User: The target is the Fe-S metabolism associated domain-containing protein.

Target sequence: MGGMTDQPAPMPVLADLQEEYEFLDADDRYRLLIDLGRGLEDMPDALKTDTTLVRGCSAAVWVYPTVLDDGRLHFLADSNAAITKGIIALVLLTVQDRAPAEIGATDIEGALAPFDLKNQLSSNRTQGIPNMIALIRETAARYA

Starting nanobody, numbered sequentially along the chain: EVQLVESGGGLVQAGGSLRLSCVASGIDISDDILAWYRQPPGNERDWVATIDDDRTRYADSVKGRFTVSRDNAKNTLYLQMNSLEPEDTATYYCWDLDEDIWGQGTLVTVSS

Predicted complex (target, then binder):
Amino acid sequence: MGGMTDQPAPMPVLADLQEEYEFLDADDRYRLLIDLGRGLEDMPDALKTDTTLVRGCSAAVWVYPTVLDDGRLHFLADSNAAITKGIIALVLLTVQDRAPAEIGATDIEGALAPFDLKNQLSSNRTQGIPNMIALIRETAARYA
Amino acid sequence: EVQLVESGGGLVQAGGSLRLSCVASGIDISDDILAWYRQPPGNERDWVATIDDDRTRYADSVKGRFTVSRDNAKNTLYLQMNSLEPEDTATYYCWDLDEDIWGQGTLVTVSS
């Protein structure tokens, strides 16, 4: 099988993170998400606009696509809430630095399911995730 | 300046009660995930309780004795501590998970 299977296994960091997360109790899961968000790449303030704002999120969430020299997408994203930055970082692990066709073929919801976010977090934190995923998929479709 | 300030700590006899307060300034904590932690003398900080919207969670060691709550009108997080034991002696800290900030702590000493 050629194509994607000739590359490093998709999302090796995500699989390691999932393994760790499964064995954590609720408070350590919060701390892991916060720590993950602290590692989120800085997003310039100039990119945090009404145009890059994701609708339907309790906290402010901004997402901005960039295109790498080889055509892969690299997303910059941020939030004004630390736990929400953790959620963003987790979502980005499913799609970051991938070709548009690869992103379009990714089961993002399935990749996130083991993290059980709706049971870990109130709906205020998770209700915007579908809109963020939809934006990412729409973006990938435009660049395909 | 954004800060969290704990108060209500002090010396109490075993079996007694205290209510801790954590007052936020410079931010609105109404929609934030908030937690209490405690640091016993010579030990690391341990999780005590978390409140997320109307959902509360507690460490096993405090279940049934401690209640976390908030008053959004006063921008304040509370910890009601009942049936206190000497093992509850610690500095208690509040943490706003959304802002990723901690208070300075308030000391609770439970005497035999």

Model: All structures and binding changes here are computed by a model, not measured.

User: What do D52E and E99H do together?

Model: This design is predicted to bind worse than the start, which remains the reference. Binder Asp52, in CDR2, rests against target Ser122 and hydrogen bonds to its side chain and backbone. Glu99, in CDR3, has no consistent target partner. Neither replacement can be placed reliably, and the pair doesn't separate their effects.

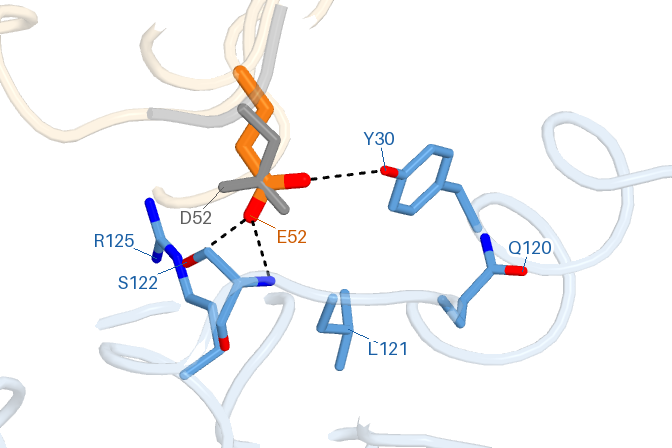
D52E near target Tyr30, Ser122 and Arg125, with the old side chain gray, the new one orange and target residues blue. Each close-up shows one of several predicted models, with close polar atoms joined by dashes; only those that persist from model to model count as bonds in the text.

User: What about D52L?

Model: It scores below the reference. Its pose is uncertain, but leucine's hydrocarbon side chain cannot hydrogen bond to target Ser122 as aspartate does, which may explain the loss.

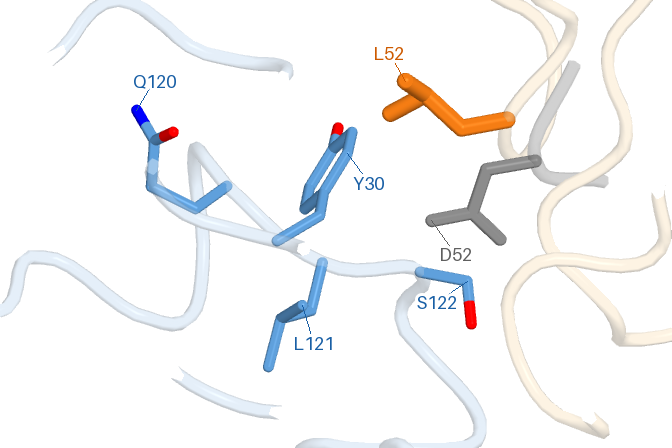
D52L beside target Tyr30, Leu121 and Ser122.

User: And R55M?

Model: It is predicted to bind better and becomes the reference. In CDR2, Arg55 hydrogen bonds to the backbone of target Asn119 and Leu121. Met55 instead lies against the target's loop residues Leu121 and Ser122, while binder framework residue Tyr37 gains contact with target Asp27. A flexible, nonpolar side chain seems to suit this loop surface better than a charged one.

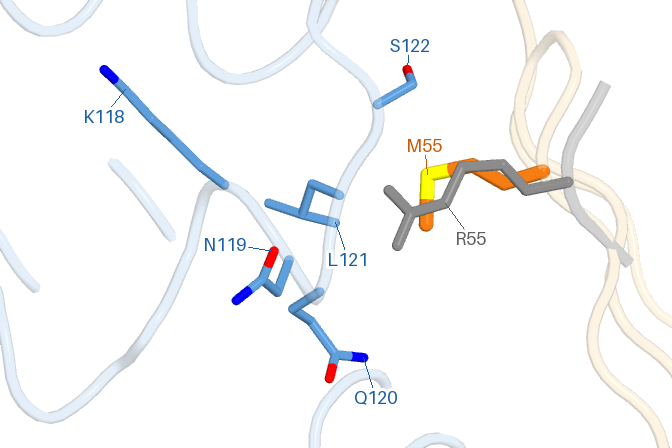
R55M alongside target residues Lys118 through Ser122.

User: With Met55 kept, how does L97F fare?

Model: It is a far poorer predicted binder. Leu97, in CDR3, nestles against Tyr30 and Ile34 on a target helix. A larger, rigid ring may not fit there, though the model offers no dependable placement to confirm that.

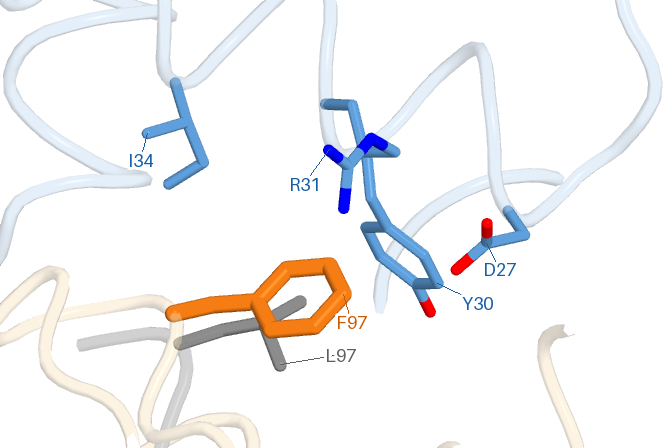
L97F with target Asp27, Tyr30, Arg31 and Ile34.

User: What happens with R57K?

Model: It scores about level with the reference, so Arg57 stays. At this CDR2 position, both arginine and lysine touch target Ala26 and hydrogen bond to the backbone of target Asn119. One long, positive side chain apparently stands in for the other.

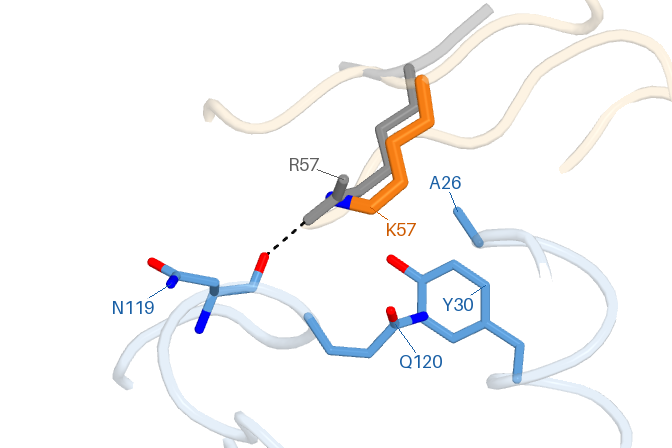
R57K near target Ala26, Tyr30, Asn119 and Gln120.

User: And D52E by itself?

Model: It is predicted to bind worse. Glutamate keeps the charge but adds a carbon, so it may overshoot the hydrogen bonds Asp52 makes with target Ser122. Its position is unresolved, but charge alone appears insufficient.

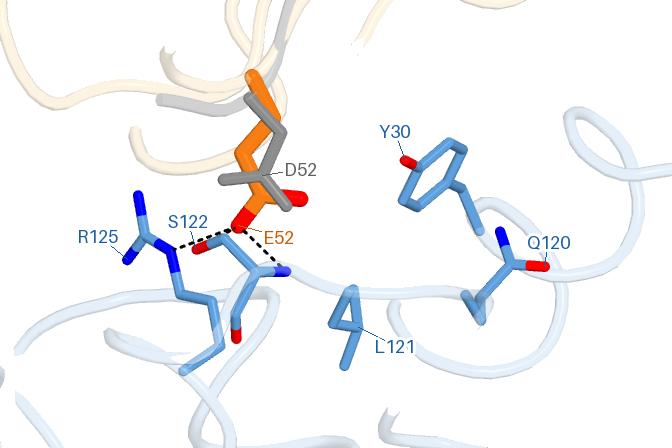
D52E among target Tyr30, Leu121, Ser122 and Arg125.

User: What about D53G with R57Y?

Model: The pair scores below the reference. In CDR2, glycine removes the Asp53 side chain that hydrogen bonds to target Asn124, while tyrosine replaces the arginine that reaches target Ala26 and Asn119. The new arrangement is uncertain, and either mutation could be responsible.

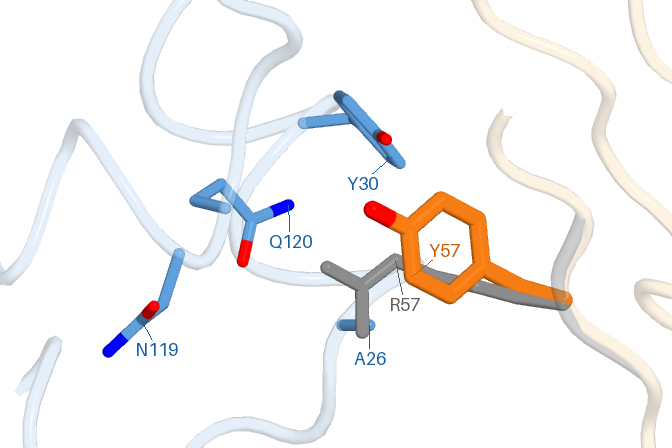
R57Y laid onto the earlier design's pose, with target Ala26, Tyr30, Asn119 and Gln120.

User: How does D52Y do?

Model: It is a poorer predicted binder. Binder Tyr52 spreads over target Tyr30, Leu121, Ser122 and Arg125, trading the hydrogen bonds to Ser122 for bonds to the backbone of Gln120 and Leu121. Binder Thr50 and Asp53 gain hydrogen bonds too. However, CDR3 loses contacts: Trp95 and Leu97 leave target Ile34, and Asp98 leaves target Ala81. Accommodating the ring may shift the binder, so local gains need not help overall.

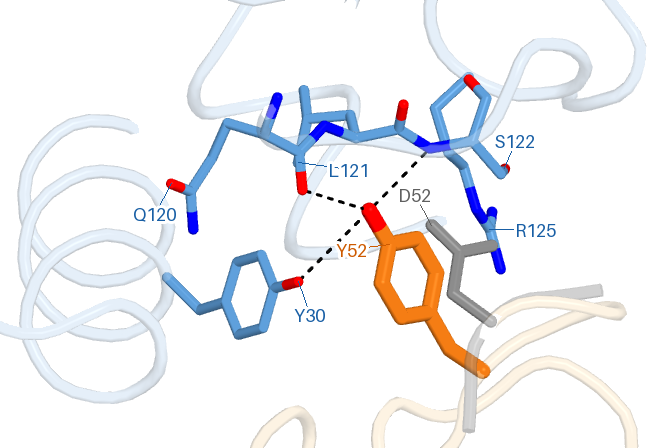
D52Y with target Tyr30, Gln120, Leu121, Ser122 and Arg125.

User: And M55L with L97F?

Model: This design is predicted to bind worse. It alters the binder side chains that meet target Leu121 and Ser122 on one side and Tyr30 and Ile34 on the other, and neither replacement has a trustworthy pose. L97F is unfavorable alone, making it the likelier cause, while the effect of M55L remains unclear.

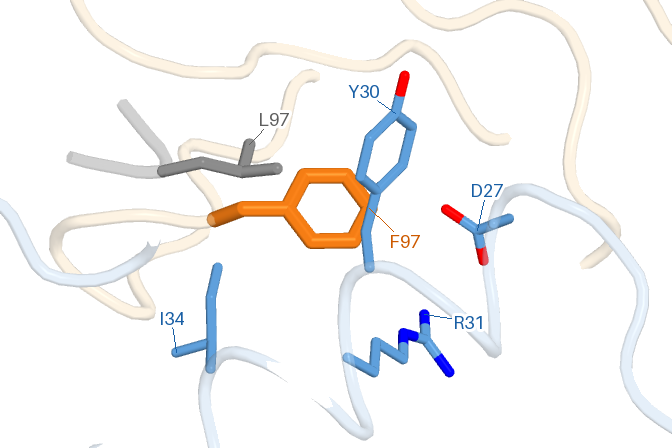
L97F beside target Tyr30, Arg31 and Ile34.

User: What do R57H and Y58D do?

Model: Together they score far above the reference, and both carry forward. Binder His57 keeps the contact with target Ala26 and gives up the bond to Asn119. It now lies against target Tyr30 and Gln120, hydrogen bonding to the former's side chain and the latter's backbone. Neighboring binder position 58 has no stable target contact before or after.

In the framework, Tyr37 swaps contact with target Asp27 for a hydrogen bond to target Arg31, and Trp47 gains target Asp25 and Ala26. Binder Trp95 and Asp98 lose target Ile34 and Ala81, respectively. Histidine's compact, polar ring is a plausible source of the gain, but neither mutation is tested alone.

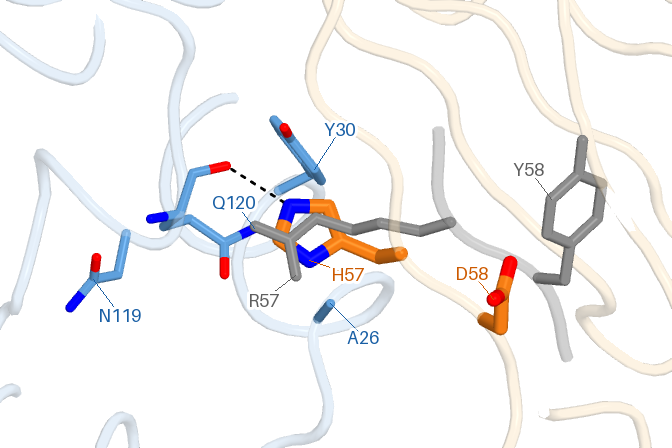
R57H and Y58D with target Ala26, Tyr30, Asn119 and Gln120.

User: What about D31Q in the binder?

Model: Predicted binding is essentially unchanged, and Asp31 stays. This CDR1 residue hydrogen bonds to target Arg125 through its own backbone, which glutamine also does. Binder Met55 picks up contact with target Ser122 without evident benefit.

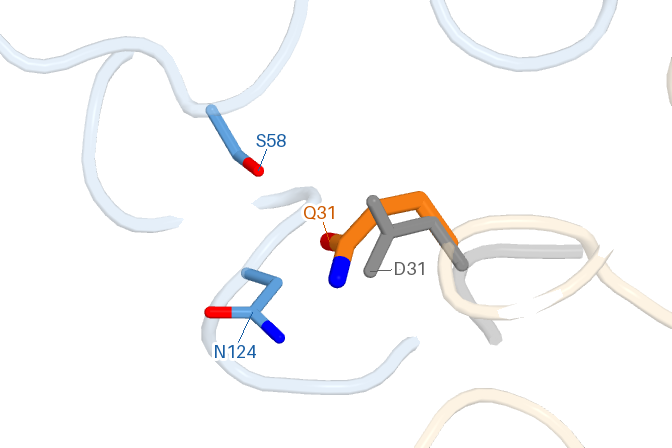
D31Q near target Ser58 and Asn124.

User: And D53Q with H57Q?

Model: The combination scores below the reference. Binder Gln53 touches target Ser122 and Asn124 but lacks aspartate's hydrogen bond to Asn124. Binder Gln57 retains only target Ala26, losing Tyr30 and Gln120. Elsewhere some packing is gained, but binder Trp47 leaves target Asp25 and Ala26, and binder Asp52 loses a hydrogen bond to target Tyr30. The thinner polar network probably matters, though the cost can't be assigned to one mutation.

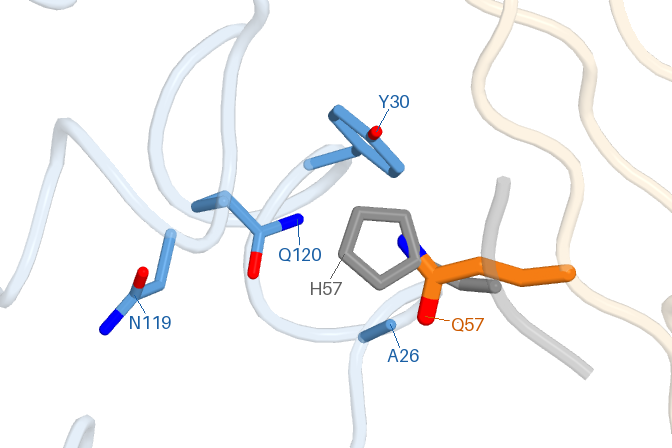
H57Q beside target Ala26, Tyr30 and Gln120.

User: How does W95E fare?

Model: It is a far better predicted binder and becomes the reference. In CDR3, Trp95 leans on target Arg31, whereas Glu95 forms a salt bridge with it. Pairing these charges appears to outweigh repulsion from nearby target Asp27. That aspartate also gains contact with binder Tyr37 and a hydrogen bond from binder Thr50. Among other shifts, target Arg125 packs against binder Asp52 instead of Ile33, and binder Leu97 leaves target Ile34.

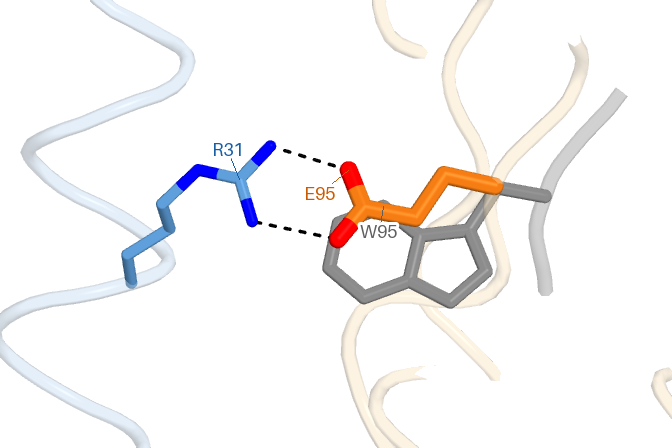
W95E with target Arg31.

User: What happens with D31N?

Model: It scores about the same, so the reference stands. Binder Asn31 preserves the backbone hydrogen bond to target Arg125. As with glutamine, this suggests the negative charge here is dispensable.

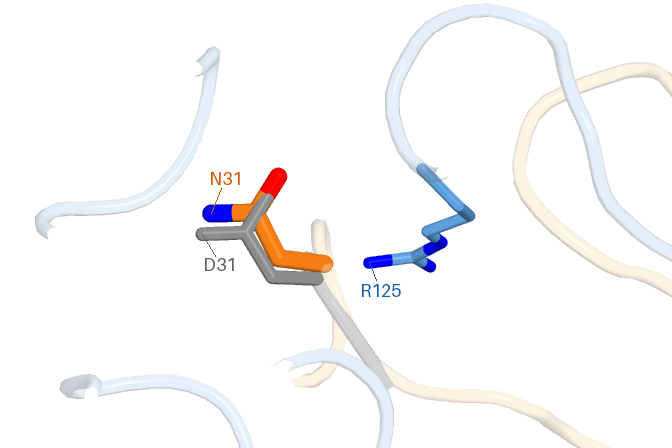
D31N beside target Arg125.

User: And D53A?

Model: It is predicted to bind worse. In this reference, binder Asp53 hydrogen bonds to target Ser122 and Asn124 and forms a salt bridge with Arg125. Alanine only grazes Ser122 and Asn124. Binder Asp52 also loses target Tyr30, and binder Thr50 its bond to target Asp27. Binder Asp98 and Asp100 gain salt bridges with target Arg125 and Arg38, respectively, but apparently these cannot make up for the missing carboxylate.

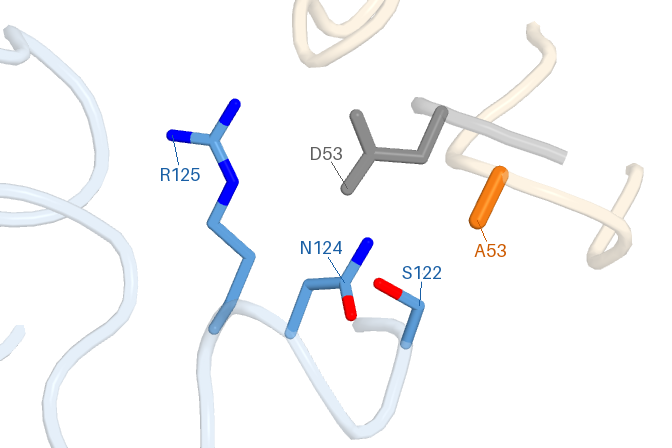
D53A near target Ser122, Asn124 and Arg125.

User: Which design is best overall?

Model: The one carrying R55M, R57H, Y58D and W95E. It is predicted to bind far better than the start, with a confidently modelled interface.

Its sequence: EVQLVESGGGLVQAGGSLRLSCVASGIDISDDILAWYRQPPGNERDWVATIDDDMTHDADSVKGRFTVSRDNAKNTLYLQMNSLEPEDTATYYCEDLDEDIWGQGTLVTVSS

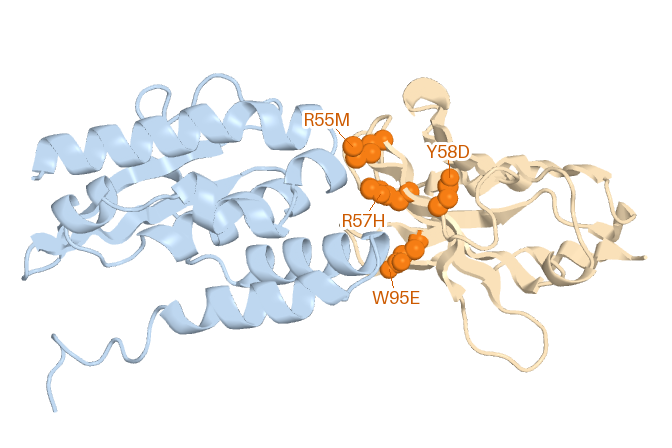
The whole final complex, with the target pale blue, the binder pale orange and side chains that differ from the start as orange spheres.

User: What does this target want from a binder?

Model: The predictions favor short acidic side chains facing target Ser122, Asn124 and Arg125, supplied by binder Asp52 and Asp53. Beside them, they favor flexible, nonpolar Met55 along target Asn119 to Ser122. Binder His57, introduced together with Asp58, offers a small polar ring to target Tyr30 and Gln120.

On the target helix bearing Arg31, the preference is for an acidic partner, binder Glu95, with modestly sized Leu97 alongside. Binder Ile33, Tyr37, Trp47, Thr50 and Asp98 also support the modelled interface, though no mutation tests them. Binder position 31 works through its backbone and tolerates either amide side chain.

The predictions argue against longer or nonpolar replacements at binder position 52, stripping the carboxylate from 53, and putting phenylalanine at 97.